A nanobody against a Methylococcaceae carrier domain

The binder covers a mostly helical face of a carrier domain-containing protein from Methylococcaceae, where hydrophobic side chains lie among charged ones beside a short loop. All structures and effects described here come from computational prediction, not measurement.

Target: MTKQQLLRELEILAKAAPGSFDENTRIEGLEGWDSLKTMEFRLLVEEELGRDLDGLKVERARTISDLTILVEDLLEADHP

Starting nanobody: EVQLVESGGGLVQAGGSLRLSCVASGIDVSTRSMAWYRQPPGNERDWVATIIRRITDEADSVKGRFTVSRDNAKNTLYLQMNSLEPEDTATYYCWDARSEIWGQGTLVTVSS

The predicted pose of the binder on its target:
Amino acid sequence: MTKQQLLRELEILAKAAPGSFDENTRIEGLEGWDSLKTMEFRLLVEEELGRDLDGLKVERARTISDLTILVEDLLEADHP
Amino acid sequence: EVQLVESGGGLVQAGGSLRLSCVASGIDVSTRSMAWYRQPPGNERDWVATIIRRITDEADSVKGRFTVSRDNAKNTLYLQMNSLEPEDTATYYCWDARSEIWGQGTLVTVSS
């Protein structure tokens, strides 16, 4: 899984347009983001990356980069 | 190779129903975050409905009328459209978030 693919997953979780997120996008401004979406993100990471994320770290995230940094070491390089 | 093929579009009278299908290959729809979008003539693509592993959600304009589902045995995503209105006229696309692949679309025309 690349960082680009992870951003696509986060966009669909938040009901945002494809390609609309960057690392500075604020989570608190996303109408589609709630506690069910934090749980789905944790399950996605466990299934795809094999990491069991701390739920408090996911809930404390304020920006998209706060979520991606939790798994940045597990992400593949973007493919051309 | 990931491929998505939509079907089930057509001409329908207002108040009618249609069921769209998106047959997938190269992915397992049971594990994917997928969505339906629609593009009205001359406009941009709008989000319609999303299915993520354990949850579904629909746009407010279609909530209660449209239902997204999937059949894992057939590797197919569905959009059930009821109580259709002329403003639902659009080309409907399915989309897989992980691969960023769109289908070719299926046209739905709702006449009054």
């Amino acid at each position: 899984m690349t960082k680009q693919q992870l951003l696509r997953e986060l966009e669909i979780l938040a009901k945002a347009a494809p390609g609309s997120f960057d690392e500075n996008t604020r989570i608190e401004g996303l109408e589609g983001w709630d506690s069910l979406k934090t749980m789905e993100f944790r399950l996605l990471v466990e299934e795809e990356l094999g990491r069991d994320l701390d739920g408090l770290k996911v809930e404390r995230a304020r920006t998209i980069s706060d979520l991606t940094i939790l798994v940045e070491d597990l992400l593949e390089a973007d493919h051309p | 190779e990931v491929q998505l093929v939509e079907s089930g579009g057509g001409l329908v009278q207002a108040g009618g129903s249609l069921r769209l299908s998106c047959v997938a290959s190269g992915i397992d729809v049971s594990t994917r975050s997928m969505a339906w979008y629609r593009q009205p003539p001359g406009n941009e693509r709008d989000w319609v409905a999303t299915i993520i592993r354990r949850i579904t959600d629909e746009a407010d304009s279609v909530k209660g009328r449209f239902t997204v589902s999937r059949d894992n045995a057939k590797n197919t995503l569905y959009l059930q459209m009821n109580s259709l209105e002329p403003e639902d006229t659009a080309t409907y696309y399915c989309w897989d978030a992980r691969s960023e692949i769109w289908g070719q679309g299926t046209l739905v025309t709702v006449s009054s």

Residues are numbered sequentially along each chain, not by an antibody convention. The target's helices present I12, L13, L43 and L44, the acidic E9, E40, E47 and E48, and the basic R8 and K37; the loop presents K15 and P18. Each trial is compared with the parent sequence, the best design up to that point.

Trial 1. A35→N/A97→I reduces predicted binding. The binder's A35 in CDR1 and A97 in CDR3 both lie against target I12, and A97 also touches R8. Larger side chains may crowd this area, but the variant has no reliable pose and the two changes cannot be separated. Neither is kept.

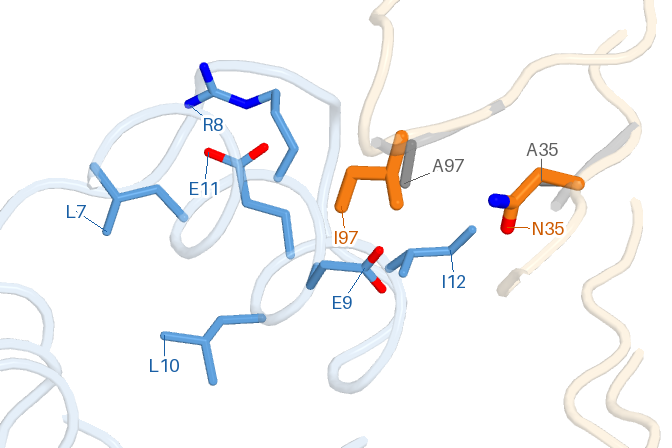
A35→N/A97→I laid onto the parent's pose near target R8, E9 and I12, with old side chains gray, new ones orange and target residues blue. In every panel, a dashed line is a polar contact in that particular model; the text follows the consensus of the predictions, so the two can differ.

Trial 2. With R54→K/E100→Y, predicted binding is reduced. In the parent, CDR2's R54 rests on target L43, while CDR3's E100 hydrogen-bonds to target Q4 and forms a salt bridge with R8. Tyrosine cannot supply that charge, a plausible cost, although the variant's placement is uncertain and the lysine may contribute. The parent stays.

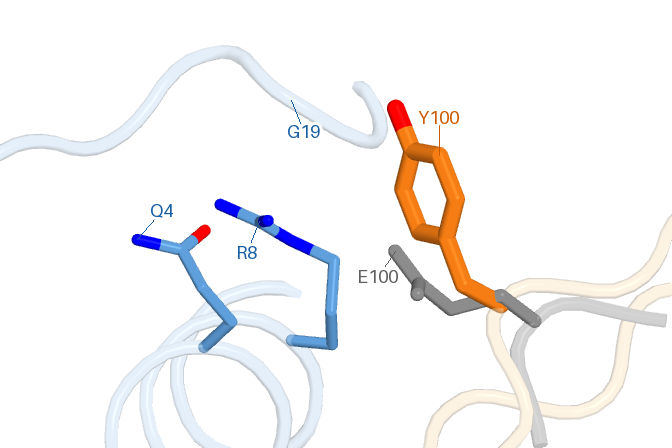
E100→Y with target Q4 and R8.

Trial 3. R54→K/D57→L brings a large reduction in predicted binding. The binder's D57, in CDR2, forms a salt bridge with target K15, which leucine cannot make. Trial 2 shares R54→K and falls less, hinting that the aspartate matters, but no trustworthy pose confirms this. Both changes are dropped.

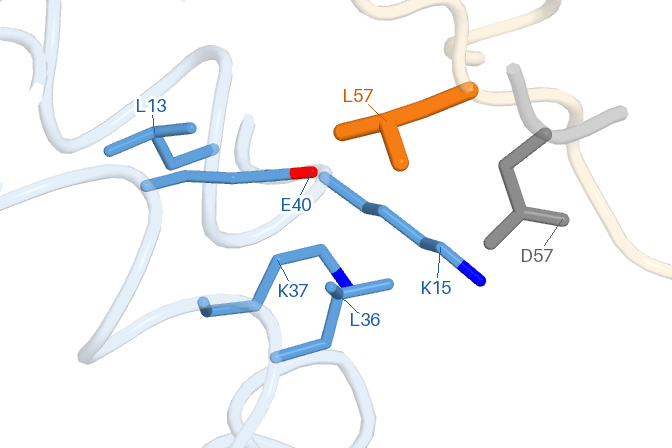
D57→L with target K15, K37 and E40.

Trial 4. T31→S/I55→L leaves predicted binding essentially unchanged. CDR1 position 31 has no stable contact with either side chain. In CDR2, I55 packs against target K37 and E40, and leucine trades K37 for L36. Similar hydrophobic shapes seem interchangeable here, and the parent sequence is retained.

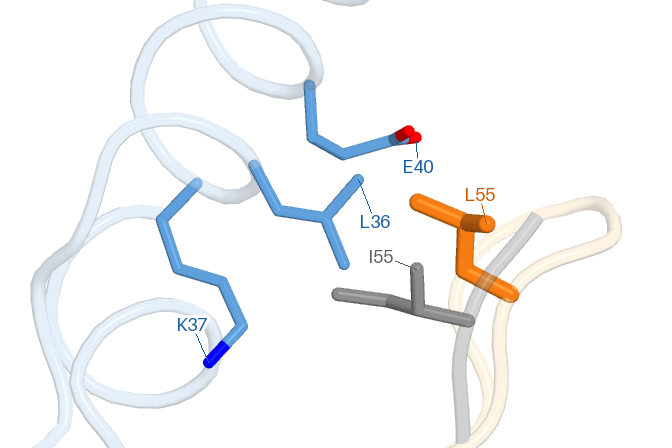
I55→L with target L36, K37 and E40.

Trial 5. Predicted binding is reduced by R53→M alone. This CDR2 arginine lies along target L44 and forms a salt bridge with E47. Methionine offers a long nonpolar chain without the charge, so this parent may rely on the ion pair. The variant cannot be placed with confidence and is set aside.

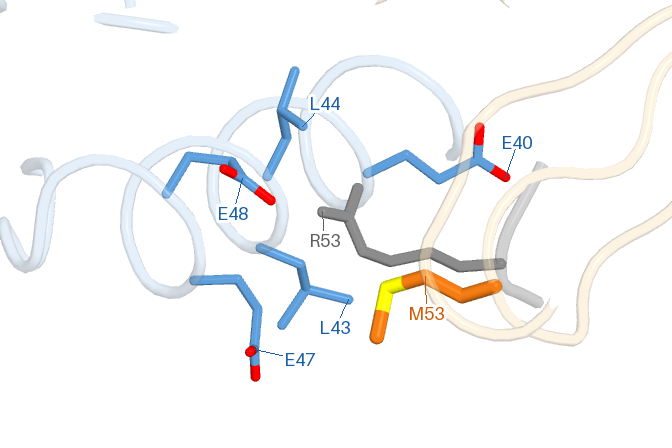
R53→M with target L43, L44 and E47.

Trial 6. For R53→K/R98→Y, predicted binding is sharply reduced. R98, in CDR3, pairs with target E9 and E48, touches M1 and makes a backbone hydrogen bond with Q5. Lysine preserves the charge at binder position 53, whereas tyrosine removes it from an acidic site at 98. That makes tyrosine the likelier cause, though no dependable pose emerges. Neither change is kept.

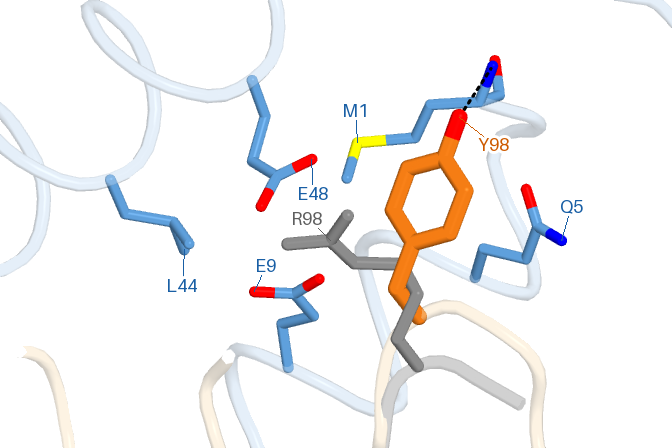
R98→Y with target M1, Q5, E9 and E48.

Trial 7. T50→M improves predicted binding. The CDR2 threonine touches only target I12, while methionine reaches L13 as well, probably covering the hydrophobic patch more fully. The surroundings adjust: framework W47 gains a hydrogen bond to the backbone of target I12, and the binder's D57 adds a salt bridge with K37. Packing is lost from binder S33 to I12, I55 to K37 and D57 to K15, and framework K63 approaches the like-charged target K15. This variant becomes the parent sequence.

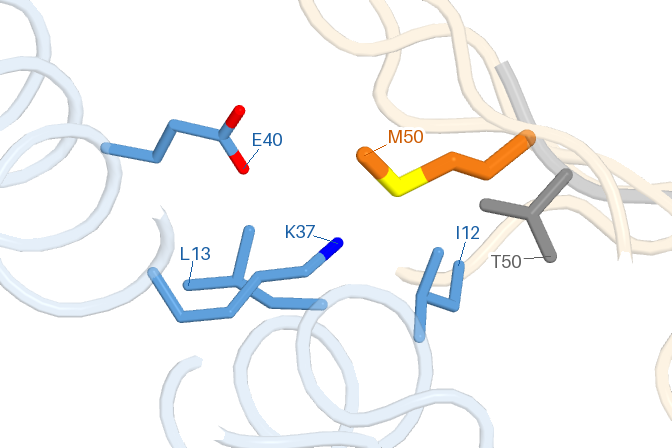
T50→M with target I12, L13, K37 and E40.

Trial 8. D57→K greatly reduces predicted binding. The parent's aspartate now bridges target K15 and K37, so the change puts a positive charge between two others. Repulsion is the natural inference, although the variant has no settled pose. Together with trial 3, this argues for an acid here, and D57 stays.

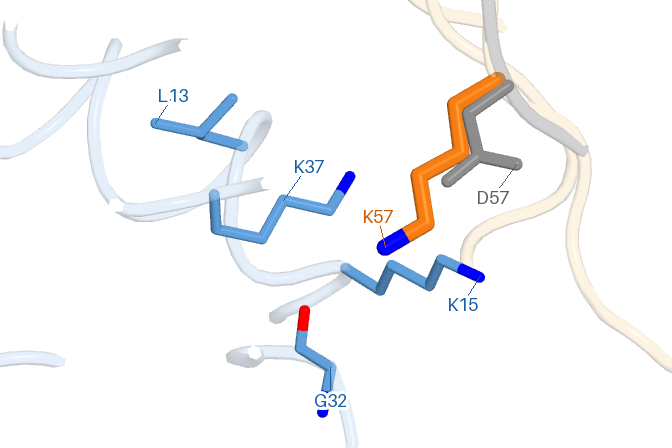
D57→K laid onto the parent's pose near target K15 and K37.

Trial 9. Predicted binding improves with R53→M/E58→Y, both in CDR2. M53 gives up the salt bridge to target E47 but packs against L43, L44 and E47, a surface suited to its nonpolar chain. E58 only grazes target K15, whereas Y58 makes a backbone hydrogen bond with it. R53→M alone is unfavorable in trial 5, so its effect appears to depend on context, perhaps M50, Y58 or both. The pair is carried forward.

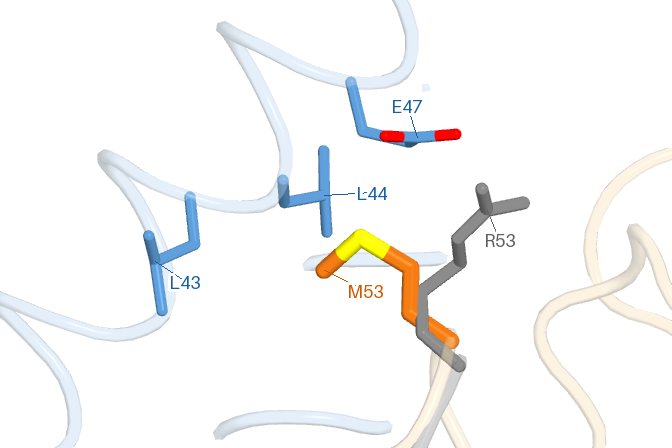
R53→M with target L43, L44 and E47.

Trial 10. M50→T/A97→V causes a steep reduction in predicted binding. Threonine undoes the change that extended the binder to target L13, and valine adds branching where A97 sits against R8, E9 and I12. Lost packing and crowding could both contribute, but the geometry is too uncertain to tell. The parent stands.

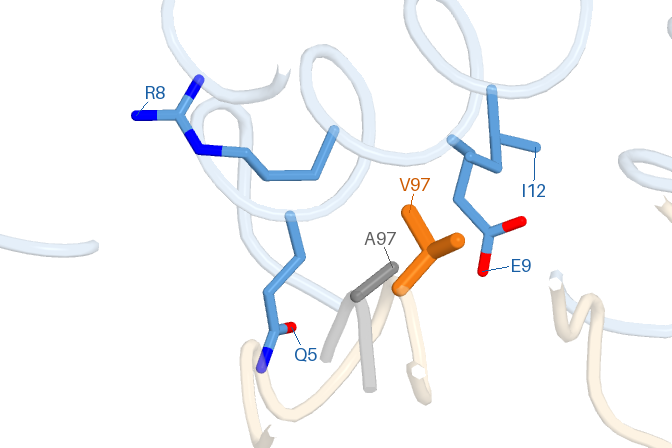
A97→V with target R8, E9 and I12.

Trial 11. After Y58→F/E100→K, predicted binding is much reduced. Phenylalanine removes a hydroxyl, which should not be needed for a backbone bond with target K15. Lysine replaces the acidic partner of target R8 with a like charge. The charge reversal is the stronger suspect, consistent with trial 2, but it is not isolated and no reliable complex is predicted. Both changes are discarded.

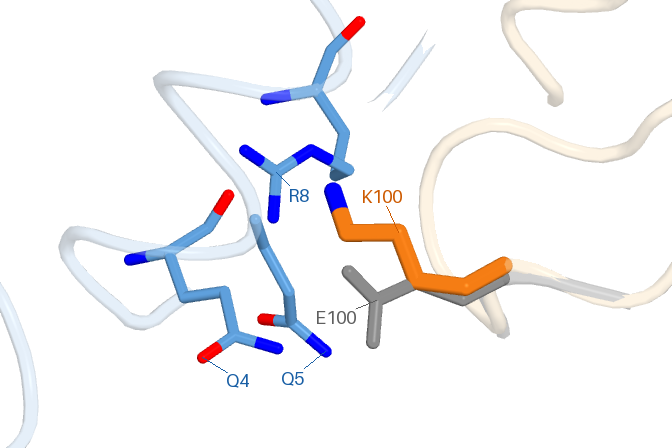
E100→K laid onto the parent's pose near target Q4, Q5 and R8.

Trial 12. A97→K on its own strongly reduces predicted binding. The alanine lies close against target R8, E9 and I12, and the variant yields no convincing pose. Lysine's charge could be unwelcome beside R8, but limited room would also account for the isoleucine and valine results in trials 1 and 10. A97 is retained.

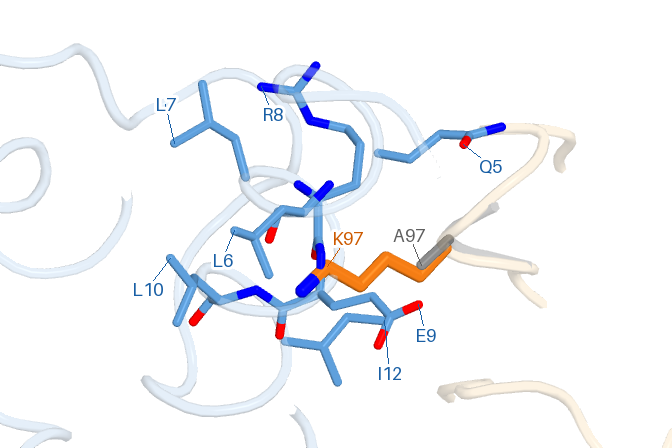
A97→K laid onto the parent's pose near target R8, E9 and I12.

Trial 13. With S33→T/A35→I in CDR1, predicted binding is heavily reduced. The binder's S33 hydrogen-bonds to target E9, and A35 touches I12. Threonine keeps a hydroxyl, but both replacements add branched bulk against the helix. Crowding is a reasonable guess, with no firm pose to show which change is responsible. The parent is kept.

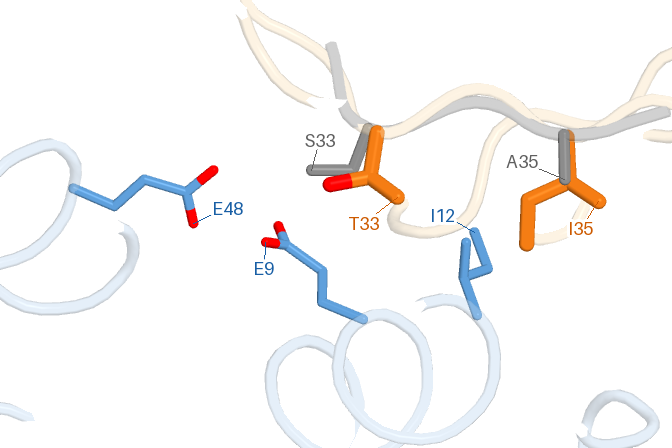
S33→T/A35→I laid onto the parent's pose near target E9, I12 and E48.

Trial 14. R32→S/R98→K gives improved predicted binding. CDR1 position 32 makes no lasting contact before or after. In this parent, R98 engages only target Q5, having lost its earlier salt bridges. Lysine keeps the Q5 contacts and restores the bridges to E9 and E48. These may outweigh the packing lost from binder M53 to target L43 and from binder W95 and A97 to I12, though an indirect effect of S32 remains possible. Both changes enter the parent sequence.

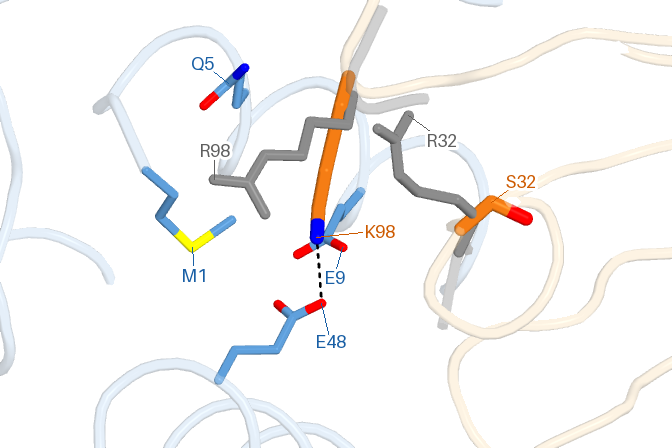
R32→S/R98→K with target Q5, E9 and E48.

Trial 15. I52→M/Y58→A reduces predicted binding. CDR2's I52 packs against target E9, I12, L13 and L44; methionine retains only L13 and adds E40. A58 preserves the backbone bond with target K15. Elsewhere, binder R54 and I55 regain L43 and K37, and D60 pairs with K15, but packing is lost from S33 to E9, M50 to L13 and K98 to Q5. A poorer hydrophobic fit at 52 seems likely, although removing the tyrosine ring may also matter. Neither change is adopted.

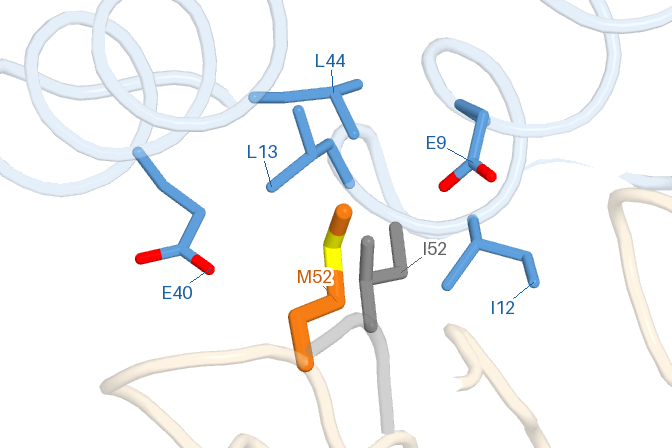
I52→M with target E9, I12, L13, E40 and L44.

Trial 16. Under S33→I/K98→N, predicted binding is severely reduced. Isoleucine lacks the hydroxyl that S33 offers target E9, and asparagine lacks the charge that K98 offers E9 and E48. The variant's pose is unresolved, but stripping polar partners from this acidic site could explain the result. The parent remains.

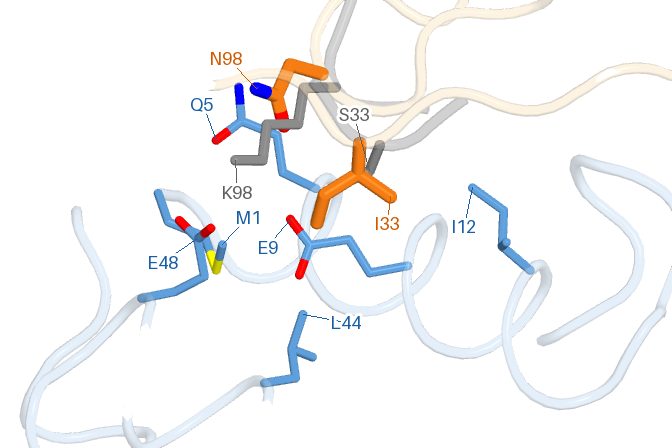
S33→I/K98→N with target Q5, E9, I12 and E48.

The best design overall comes from trial 14 and carries R32→S/T50→M/R53→M/E58→Y/R98→K. Its predicted binding is greatly improved over the start, and its modelled interface is confident.

Final nanobody: EVQLVESGGGLVQAGGSLRLSCVASGIDVSTSSMAWYRQPPGNERDWVAMIIMRITDYADSVKGRFTVSRDNAKNTLYLQMNSLEPEDTATYYCWDAKSEIWGQGTLVTVSS

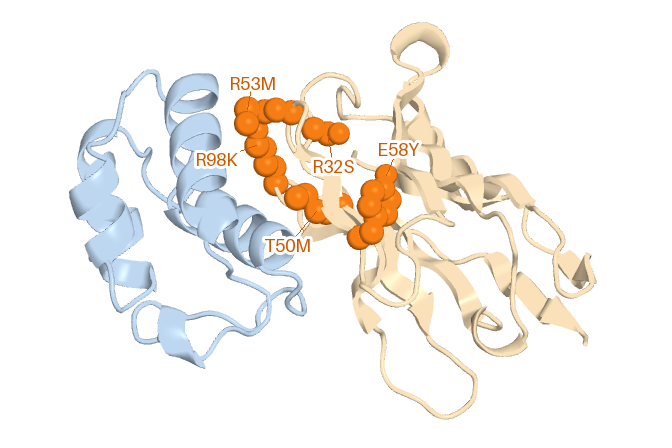
The whole final complex, with the target pale blue, the binder pale orange and side chains that differ from the start as orange spheres.

For this target, the predictions favor a hydrophobic center ringed by matched charges. Binder M50 and I52 cover target I12 and L13, and methionine at 50 is the only improvement isolated by a single change. M53 suits the surface at target L44 and E47 in the company of M50 and Y58, while position 55 appears to accept isoleucine or leucine. The binder's Y37, W47, W95 and W102, never varied here, cover the target's K15 and P18.

Around that center, the predictions favor binder D57 between target K15 and K37, E100 beside target R8, and a positive side chain at 98, lysine in the best design, facing target E9 and E48. Small residues are favored against the target helix: serine at binder position 33 and alanine at 35 and 97. Avoid adding bulk at those positions or removing or reversing the charges at 57, 98 and 100, bearing in mind that much of this evidence comes from paired changes.